The starting design is an antibody Fv set against a mostly helical face of an alanine and proline rich membrane protein from the Mycobacterium simiae complex. Every structure and binding outcome here comes from prediction, not measurement.

Target: MGLLAVATSSRQVFDAGSRYLSTKLAEQPATPPDLAAAIQKLANIYQQLAIDYLAEAPDSETNPLIRAGTDAHTTIEGLCK

Starting design: VH: DVQLQESGPSLVKPSQTLSLTCSVTGDSITRRGWSWIRKFPGNRLEYMGYVEYDGSTYYNPSLKSRISITRDTSKNQYYLDLNSVTTEDTATYYCANQRHDYWGQGTLVTVSA VL: DIVLTQSPATLSVTPGNSVSLSCRASQSVFIFLHWYQQKSHESPRLLIKFAVVRESGIPSRFSGSGSGTDFTLSINSVETEDFGMYFCQQFYNDHETFGGGTKLEIK

Predicted starting complex, target first:
């Protein structure tokens, strides 16, 4: 994800990330349920961030989502160990 | 556009409390998180802490017994209080929003006997 | 604390040449890393957000790459106004930290 081509906007980064996670989850139906749920949650958070950046939402809306995203990322990493 | 301006003393004696004000124009402080960052001699930056849109705070653990960040929403200002300063607290102090796309000009505070 | 190590500490370059600045994190910060420029007597200026997203108004010669622990700021065809300090900053957790900086100076 971070090794992809230079993104031109925050919306594009999170929109691409959401689509990638959703696609990978759909391609791998054998994913353990707790991991699948965590990945779906992260994809949903990224989709909301993309919408918020498109709408030029204030920090009061985007900051909680950034925190939720980092928490979800930590959860996913823990489940993959 | 959002503008921030630091104000307060440029000289503080050791053991005193350093108190700074950040005045914000162009947006309500209740819409964003707001932070204090300082730059020491030698170009080292330190994140000191923030106050969120809802008034909750976070403080850098290295400062947590000495630091307080507060706000006055009626004046659209937020504040830094740093207790028990030493010469090691000499730095340029910046206010900034939590996303760090708006910064004040910075104010040099020297702690000297 | 998440430690960010920037290298090199000083980078001398002739205008027109390209450079890459490194920032390494002691643990993964995913994409939650920003790059800043700070010239003498100025406030820091946000250049790159989320490791790869150029901030509005930043020239296209600046680009960011990386994720996880290894991050790079690239400046293609350095111009004279680009000289100064460059910092990376992580915000993966509330204990936000900055790298020690890279000084970009004229060769």
């Amino acid at each position: 994800m971070g090794l992809l081509a230079v993104a031109t906007s925050s919306r594009q980064v999170f929109d691409a990330g959401s689509r990638y996670l959703s696609t990978k989850l759909a391609e791998q139906p054998a994913t353990p349920p707790d991991l699948a749920a965590a990945i779906q949650k992260l994809a949903n958070i990224y989709q909301q961030l993309a919408i918020d950046y498109l709408a030029e939402a204030p920090d009061s809306e985007t900051n909680p989502l950034i925190r939720a995203g980092t928490d979800a990322h930590t959860t996913i990493e823990g489940l993959c160990k | 556009d959002v503008q921030l301006q630091e104000s307060g003393p440029s000289l503080v004696k050791p053991s005193q409390t350093l108190s700074l004000t950040c005045s914000v124009t162009g947006d309500s402080i209740t819409r964003r998180g707001w932070s204090w960052i300082r730059k020491f001699p030698g170009n080292r930056l330190e994140y000191m802490g923030y106050v969120e849109y809802d008034g909750s705070t976070y403080y850098n653990p290295s400062l947590k017994s000495r630091i307080s960040i507060t706000r006055d929403t009626s004046k659209n200002q937020y504040y830094l209080d740093l207790n028990s300063v030493t010469t090691e607290d000499t730095a340029t102090y910046y206010c900034a929003n939590q996303r760090h796309d708006y910064w004040g000009q910075g104010t040099l505070v020297t702690v000297s006997a | 604390d998440i430690v960010l190590t920037q290298s090199p500490a000083t980078l001398s370059v002739t205008p027109g040449n390209s450079v890459s600045l490194s920032c390494r994190a002691s643990q993964s910060v995913f994409i939650f890393l920003h790059w800043y420029q700070q010239k003498s007597h100025e406030s820091p200026r946000l250049l790159i957000k989320f490791a790869v997203v150029r901030e509005s108004g930043i020239p296209s010669r600046f680009s960011g790459s990386g994720s996880g622990t290894d991050f790079t700021l690239s400046i293609n065809s350095v111009e004279t106004e680009d000289f100064g300090m460059y910092f990376c900053q992580q915000f993966y957790n509330d204990h936000e930290t900055f790298g020690g900086g890279t000084k970009l100076e004229i060769k």

H: and L: mark the binder's heavy and light chains, and target residues have no prefix. Numbering runs sequentially along each chain.

The heavy chain sits over D59 to P64, where H:R32 and H:R99 form salt bridges with D59. The light chain lays aromatic rings across F14, Y53, I66, T70 and H73.

## L:F50→Y

Would tyrosine be preferred at this CDR-L2 position? No, the starting design is predicted to bind better, and it stays. L:F50 nestles against S10, F14, Y53 and I66. The variant cannot be placed reliably, so we can only guess that a hydroxyl at the ring's tip suits this largely nonpolar patch poorly.

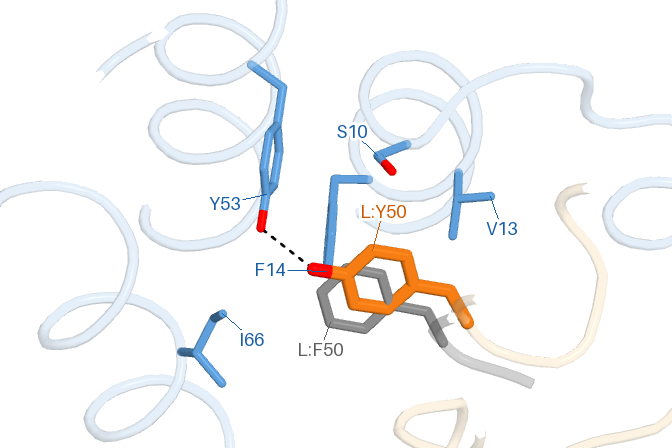
L:F50→Y near S10, F14, Y53 and I66, with the old side chain gray, the new one orange and target residues blue. Only one of the repeated predictions is pictured each time, with dashes for its possible hydrogen bonds; the text counts only contacts that most of the models share.

## L:F30→Y

If we make the same swap in CDR-L1, does the binder hold on any differently? Yes, its predicted hold is far better. Phenylalanine lay against Y46 and H73. Tyrosine keeps H73 and trades Y46 for E77, which it both touches and hydrogen-bonds. Pairing a hydroxyl with that carboxylate probably explains the gain. This becomes the best design so far.

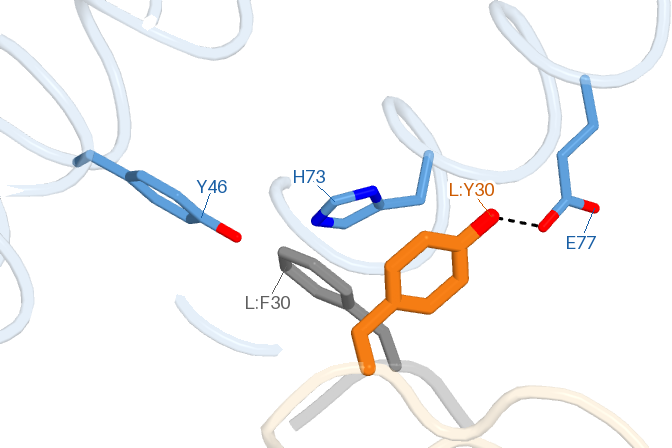
L:F30→Y with Y46, H73 and E77.

## L:F32→Y

Does another tyrosine in CDR-L1 weaken or strengthen the grip? It weakens the modelled grip, so L:F32 stays. The ring still meets I66, T70 and H73 and adds hydrogen bonds to Y46 and H73, but L:Y92 loses its bond to the T70 backbone. New bonds may not repay the cost of disturbing a neighbor.

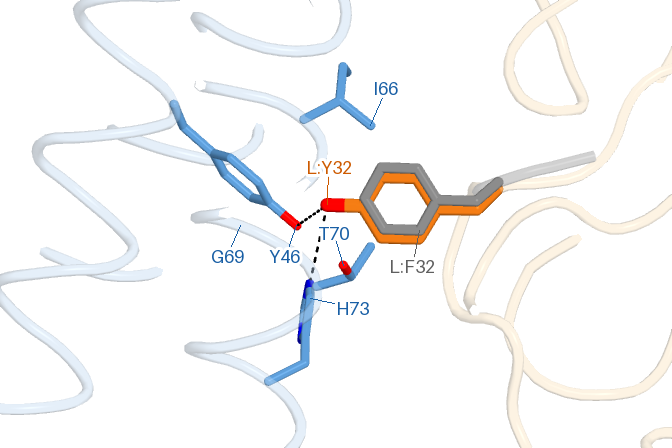
L:F32→Y with Y46, I66, T70 and H73.

## L:Y30→I

Would isoleucine engage the target better than L:Y30? No, the prediction favors keeping tyrosine. Isoleucine touches H73 but gives up both interactions with E77, and L:Y92 slips off H73. A short, nonpolar side chain seems unable to span this site.

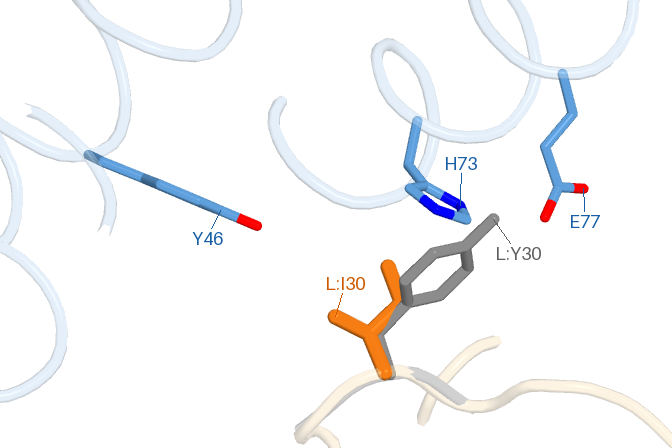
L:Y30→I with Y46, H73 and E77.

## L:Y30→K

With lysine there instead, does the hold change? Yes, it is predicted to loosen, and tyrosine remains. Lysine keeps H73 and forms a salt bridge with E77, but no longer packs against it. L:Y92 gains a hydrogen bond to E77 while losing those to T74 and the T70 backbone. Complementary charge apparently cannot cover these losses.

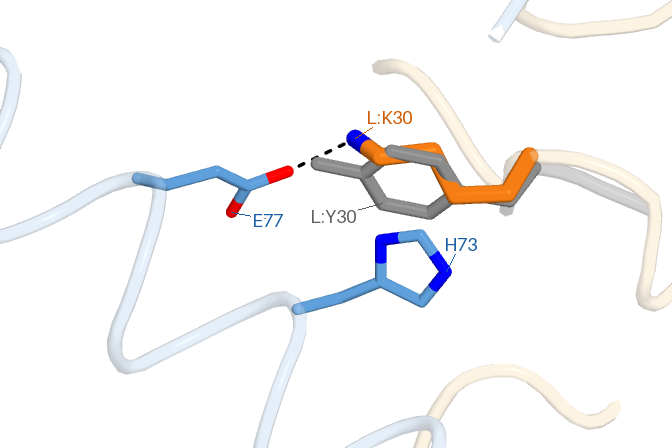
L:Y30→K with H73 and E77.

## H:Y53→P

Does proline in CDR-H2 weaken or strengthen the grip? Neither: the computed grip is essentially unchanged, and the swap is not kept. Tyrosine rested on S60 and P64; proline reaches only S60, while L:V52 picks up L4. Either the ring contributes little or the new contact compensates.

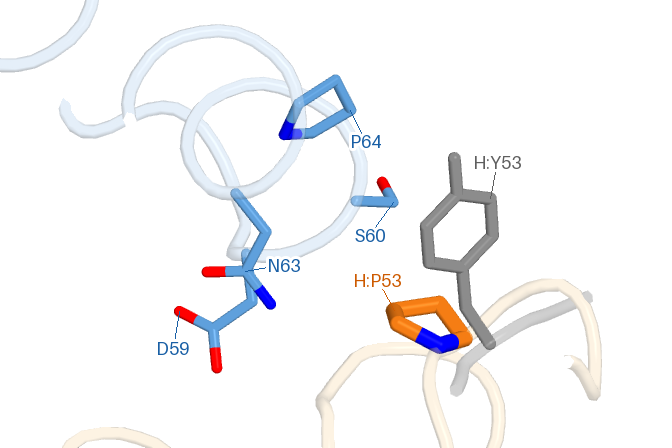
H:Y53→P with S60 and P64.

## L:N93→D

Would aspartate be preferred at this CDR-L3 position? No, neither design is predicted to bind better, so asparagine stays. Both side chains merely graze R67, probably too lightly for the added negative charge to matter.

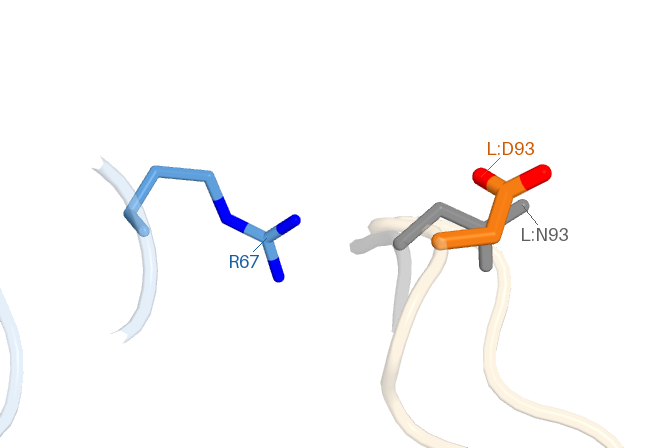
L:N93→D beside R67.

## L:V53→S

If serine replaces this CDR-L2 valine, does the binder hold differently? Yes, it loses hold in the model, so valine stays. Valine sits against S9, S10 and V13. Serine hydrogen-bonds to the backbone of T8, S9 and S10, but packs only against S9. Nonpolar coverage seems worth more here than bonds that must compete with water.

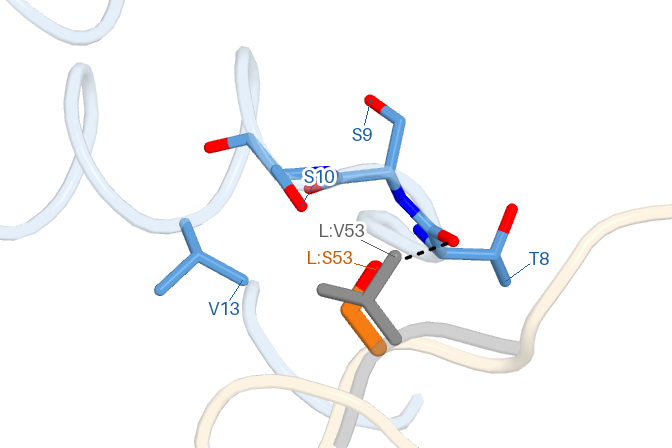
L:V53→S with T8, S9, S10 and V13.

## H:Q98→R

Does this arginine in CDR-H3 weaken or strengthen the grip? It strengthens the predicted grip and joins the best design so far. Glutamine hydrogen-bonded to N63, whereas arginine drops that bond and comes close to R67, another positive charge. We would ordinarily expect a penalty, so the contacts do not explain the gain.

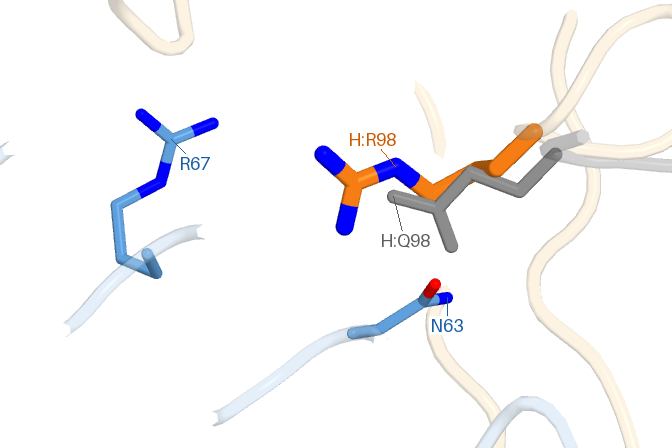
H:Q98→R with N63 and R67.

## L:S28→N

Would asparagine be preferred at this spot in CDR-L1? No, predicted binding is about the same, and serine remains. Serine has no lasting contact with the target, and asparagine only brushes E77, which suggests a peripheral position. Elsewhere, H:R32 stops packing against D59.

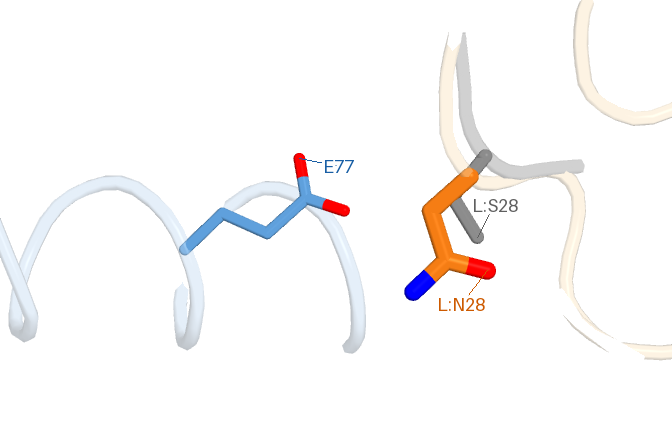
L:S28→N beside E77.

## L:F50→W

With a larger ring in CDR-L2, is the hold any different? Not really; it is computed to be much as before, so phenylalanine stays. Tryptophan keeps S10, F14, Y53 and I66 and adds a hydrogen bond to S10. The heavy chain gains contacts at D59, while L:V53 loses S10 and the L:Y92 backbone loses its bond to R67. The patch seems to accept extra bulk without rewarding it.

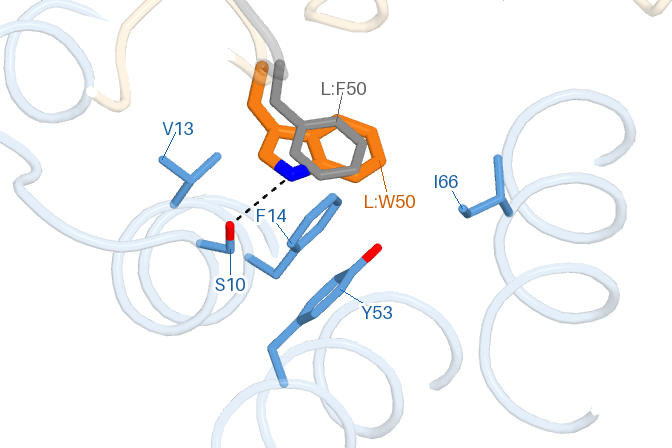
L:F50→W with S10, F14, Y53 and I66.

## L:D94→R

Does reversing this CDR-L3 charge weaken or strengthen the grip? It is predicted to strengthen it, and the swap is carried forward. Locally that is puzzling, since a salt bridge with R67 becomes a meeting of like charges.

Elsewhere, though, H:R98 no longer lies near R67, the H:G33 backbone bonds to D59, and H:Y53 trades P64 for D59. The heavy chain may be better seated, even though H:E52 now approaches the similarly charged D59.

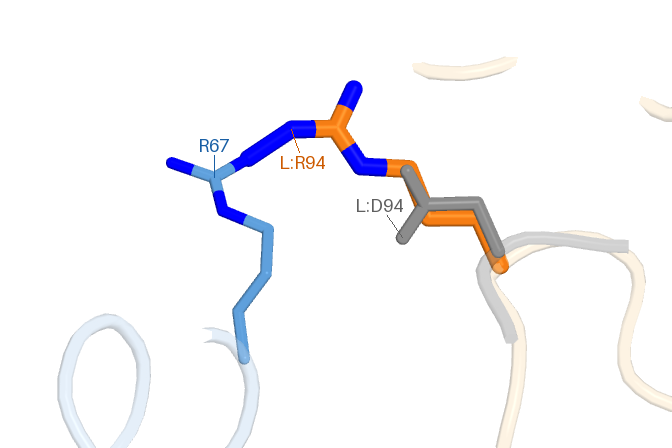
L:D94→R beside R67.

## L:Y30→D

Would aspartate be preferred over this CDR-L1 tyrosine? No, the best design so far is predicted to bind far better, and it stands. Tyrosine engages H73 and E77, while the variant has no dependable placement to inspect. Losing the ring and bringing a negative charge toward E77 are plausible causes.

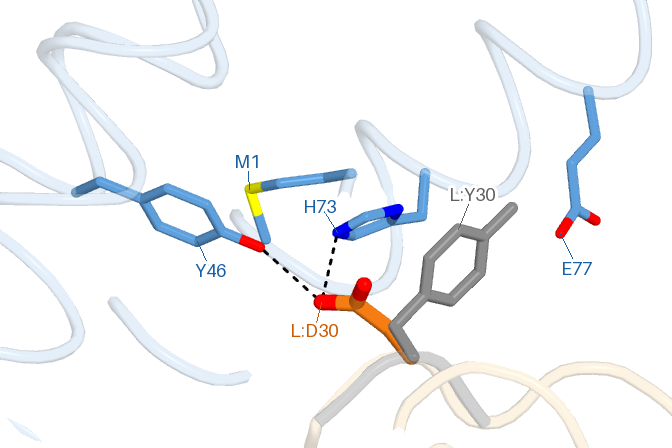
L:Y30→D with Y46, H73 and E77.

## H:R99→S

If this CDR-H3 arginine shrinks to serine, does the hold change? Yes, the modelled hold weakens, so arginine stays. It forms a salt bridge with D59 and hydrogen-bonds to T62 and the A57 backbone; serine only hydrogen-bonds to D59. H:G33 and H:E52 also lose their bonds to D59 and N63, respectively. Gains elsewhere, including a salt bridge from H:R32 to D59, apparently cannot replace that reach and charge.

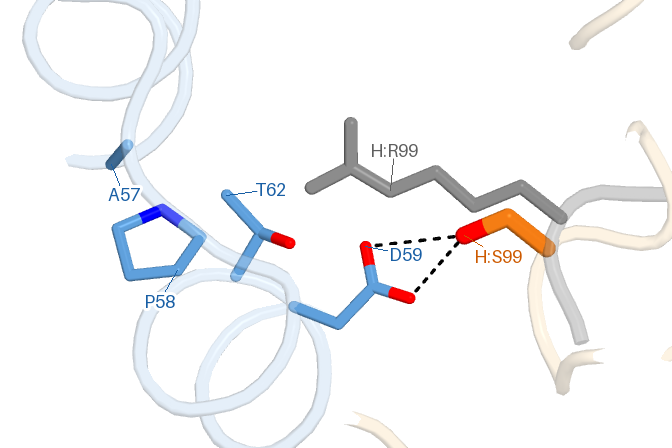
H:R99→S with A57, D59 and T62.

## L:Y30→W

Does tryptophan in place of L:Y30 weaken or strengthen the grip? It weakens the predicted grip and is set aside. The larger ring still lies against H73 but neither packs against E77 nor bonds to it. An aromatic ring alone seems insufficient.

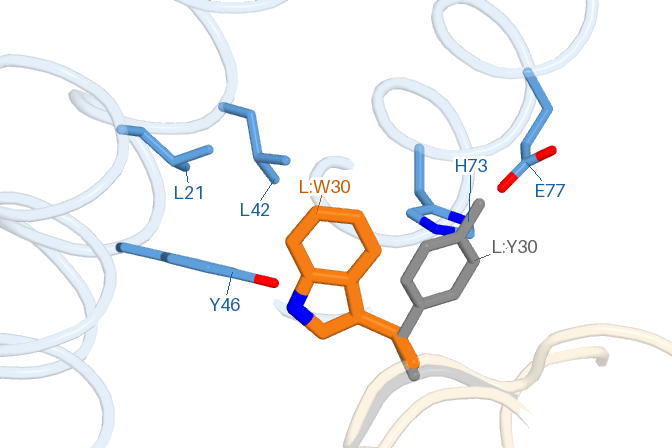
L:Y30→W with Y46, H73 and E77.

## L:F32→N

Would a small amide be preferred over this CDR-L1 ring? No, phenylalanine is predicted to bind far better and is retained. Asparagine exchanges packing against I66 and T70 for a hydrogen bond to T70. L:Y30 also shifts from E77 to Y46, and L:Y92 bonds to H73 instead of the T70 backbone. The ring probably both covers the helix and positions its neighbors.

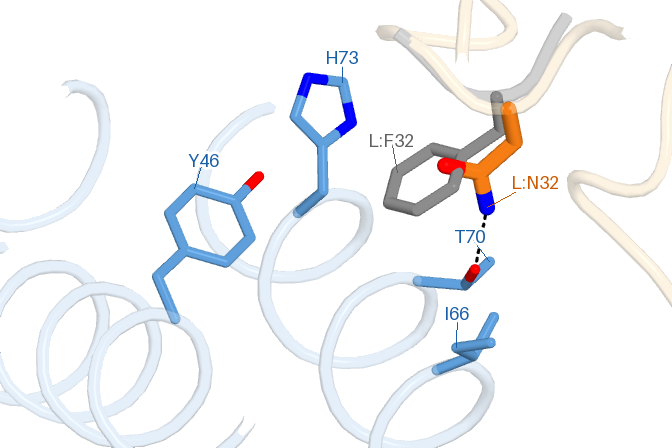
L:F32→N with Y46, I66, T70 and H73.

## L:Y92→H

With histidine at this CDR-L3 position, does the binder hold differently? Yes, it is expected to lose hold, so tyrosine stays. Tyrosine lies against T70 and H73 and hydrogen-bonds to T74 and the T70 backbone. Histidine touches T70 and bonds to it through its own backbone, but misses H73 and T74. Its shorter reach likely costs more than a new contact between L:V52 and V13 returns.

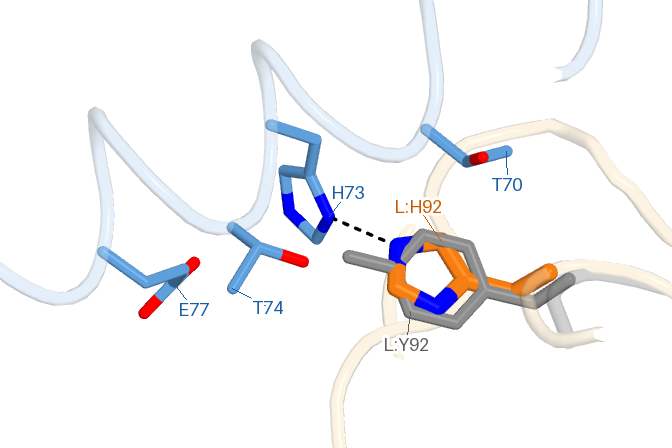
L:Y92→H with T70, H73 and T74.

## What the target asks of a binder

The best design overall carries L:F30→Y, H:Q98→R and L:D94→R. It is predicted to bind far better than the start, with a confidently modelled interface.

Final design: VH: DVQLQESGPSLVKPSQTLSLTCSVTGDSITRRGWSWIRKFPGNRLEYMGYVEYDGSTYYNPSLKSRISITRDTSKNQYYLDLNSVTTEDTATYYCANRRHDYWGQGTLVTVSA VL: DIVLTQSPATLSVTPGNSVSLSCRASQSVYIFLHWYQQKSHESPRLLIKFAVVRESGIPSRFSGSGSGTDFTLSINSVETEDFGMYFCQQFYNRHETFGGGTKLEIK

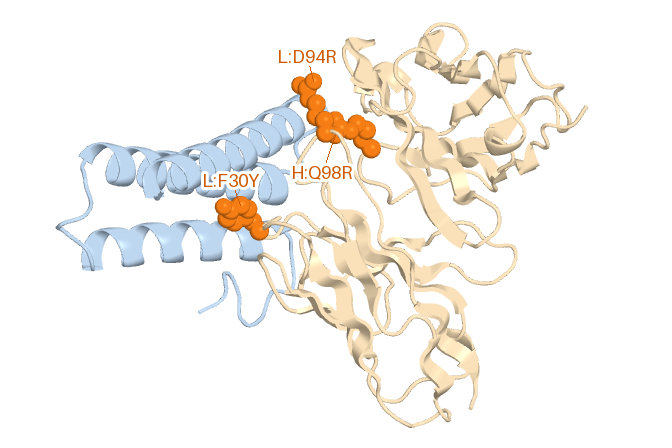
The whole final complex, with the target pale blue, the binder pale orange and the side chains that differ from the start as orange spheres.

On the light chain, the predictions favor tyrosines where the target is polar: L:Y30 for H73 and E77, and L:Y92 for T70, H73 and T74. They favor nonpolar packing from L:F32 over I66 and T70, and from L:V53 over S9, S10 and V13. The patch around F14, Y53 and I66 takes L:F50 or tryptophan about equally well.

On the heavy chain, they favor the long, positive H:R99 at D59, while H:Y53 tolerates proline. H:R98 and L:R94 are also preferred, though their own contacts do not show why, so they offer no general rule about charge near R67.

The predictions argue against tyrosine in place of L:F32 or L:F50, and against shortening H:R99 or L:Y92. They also disfavor trading packing for a small polar side chain, as in L:V53→S and, most sharply, L:F32→N and L:Y30→D.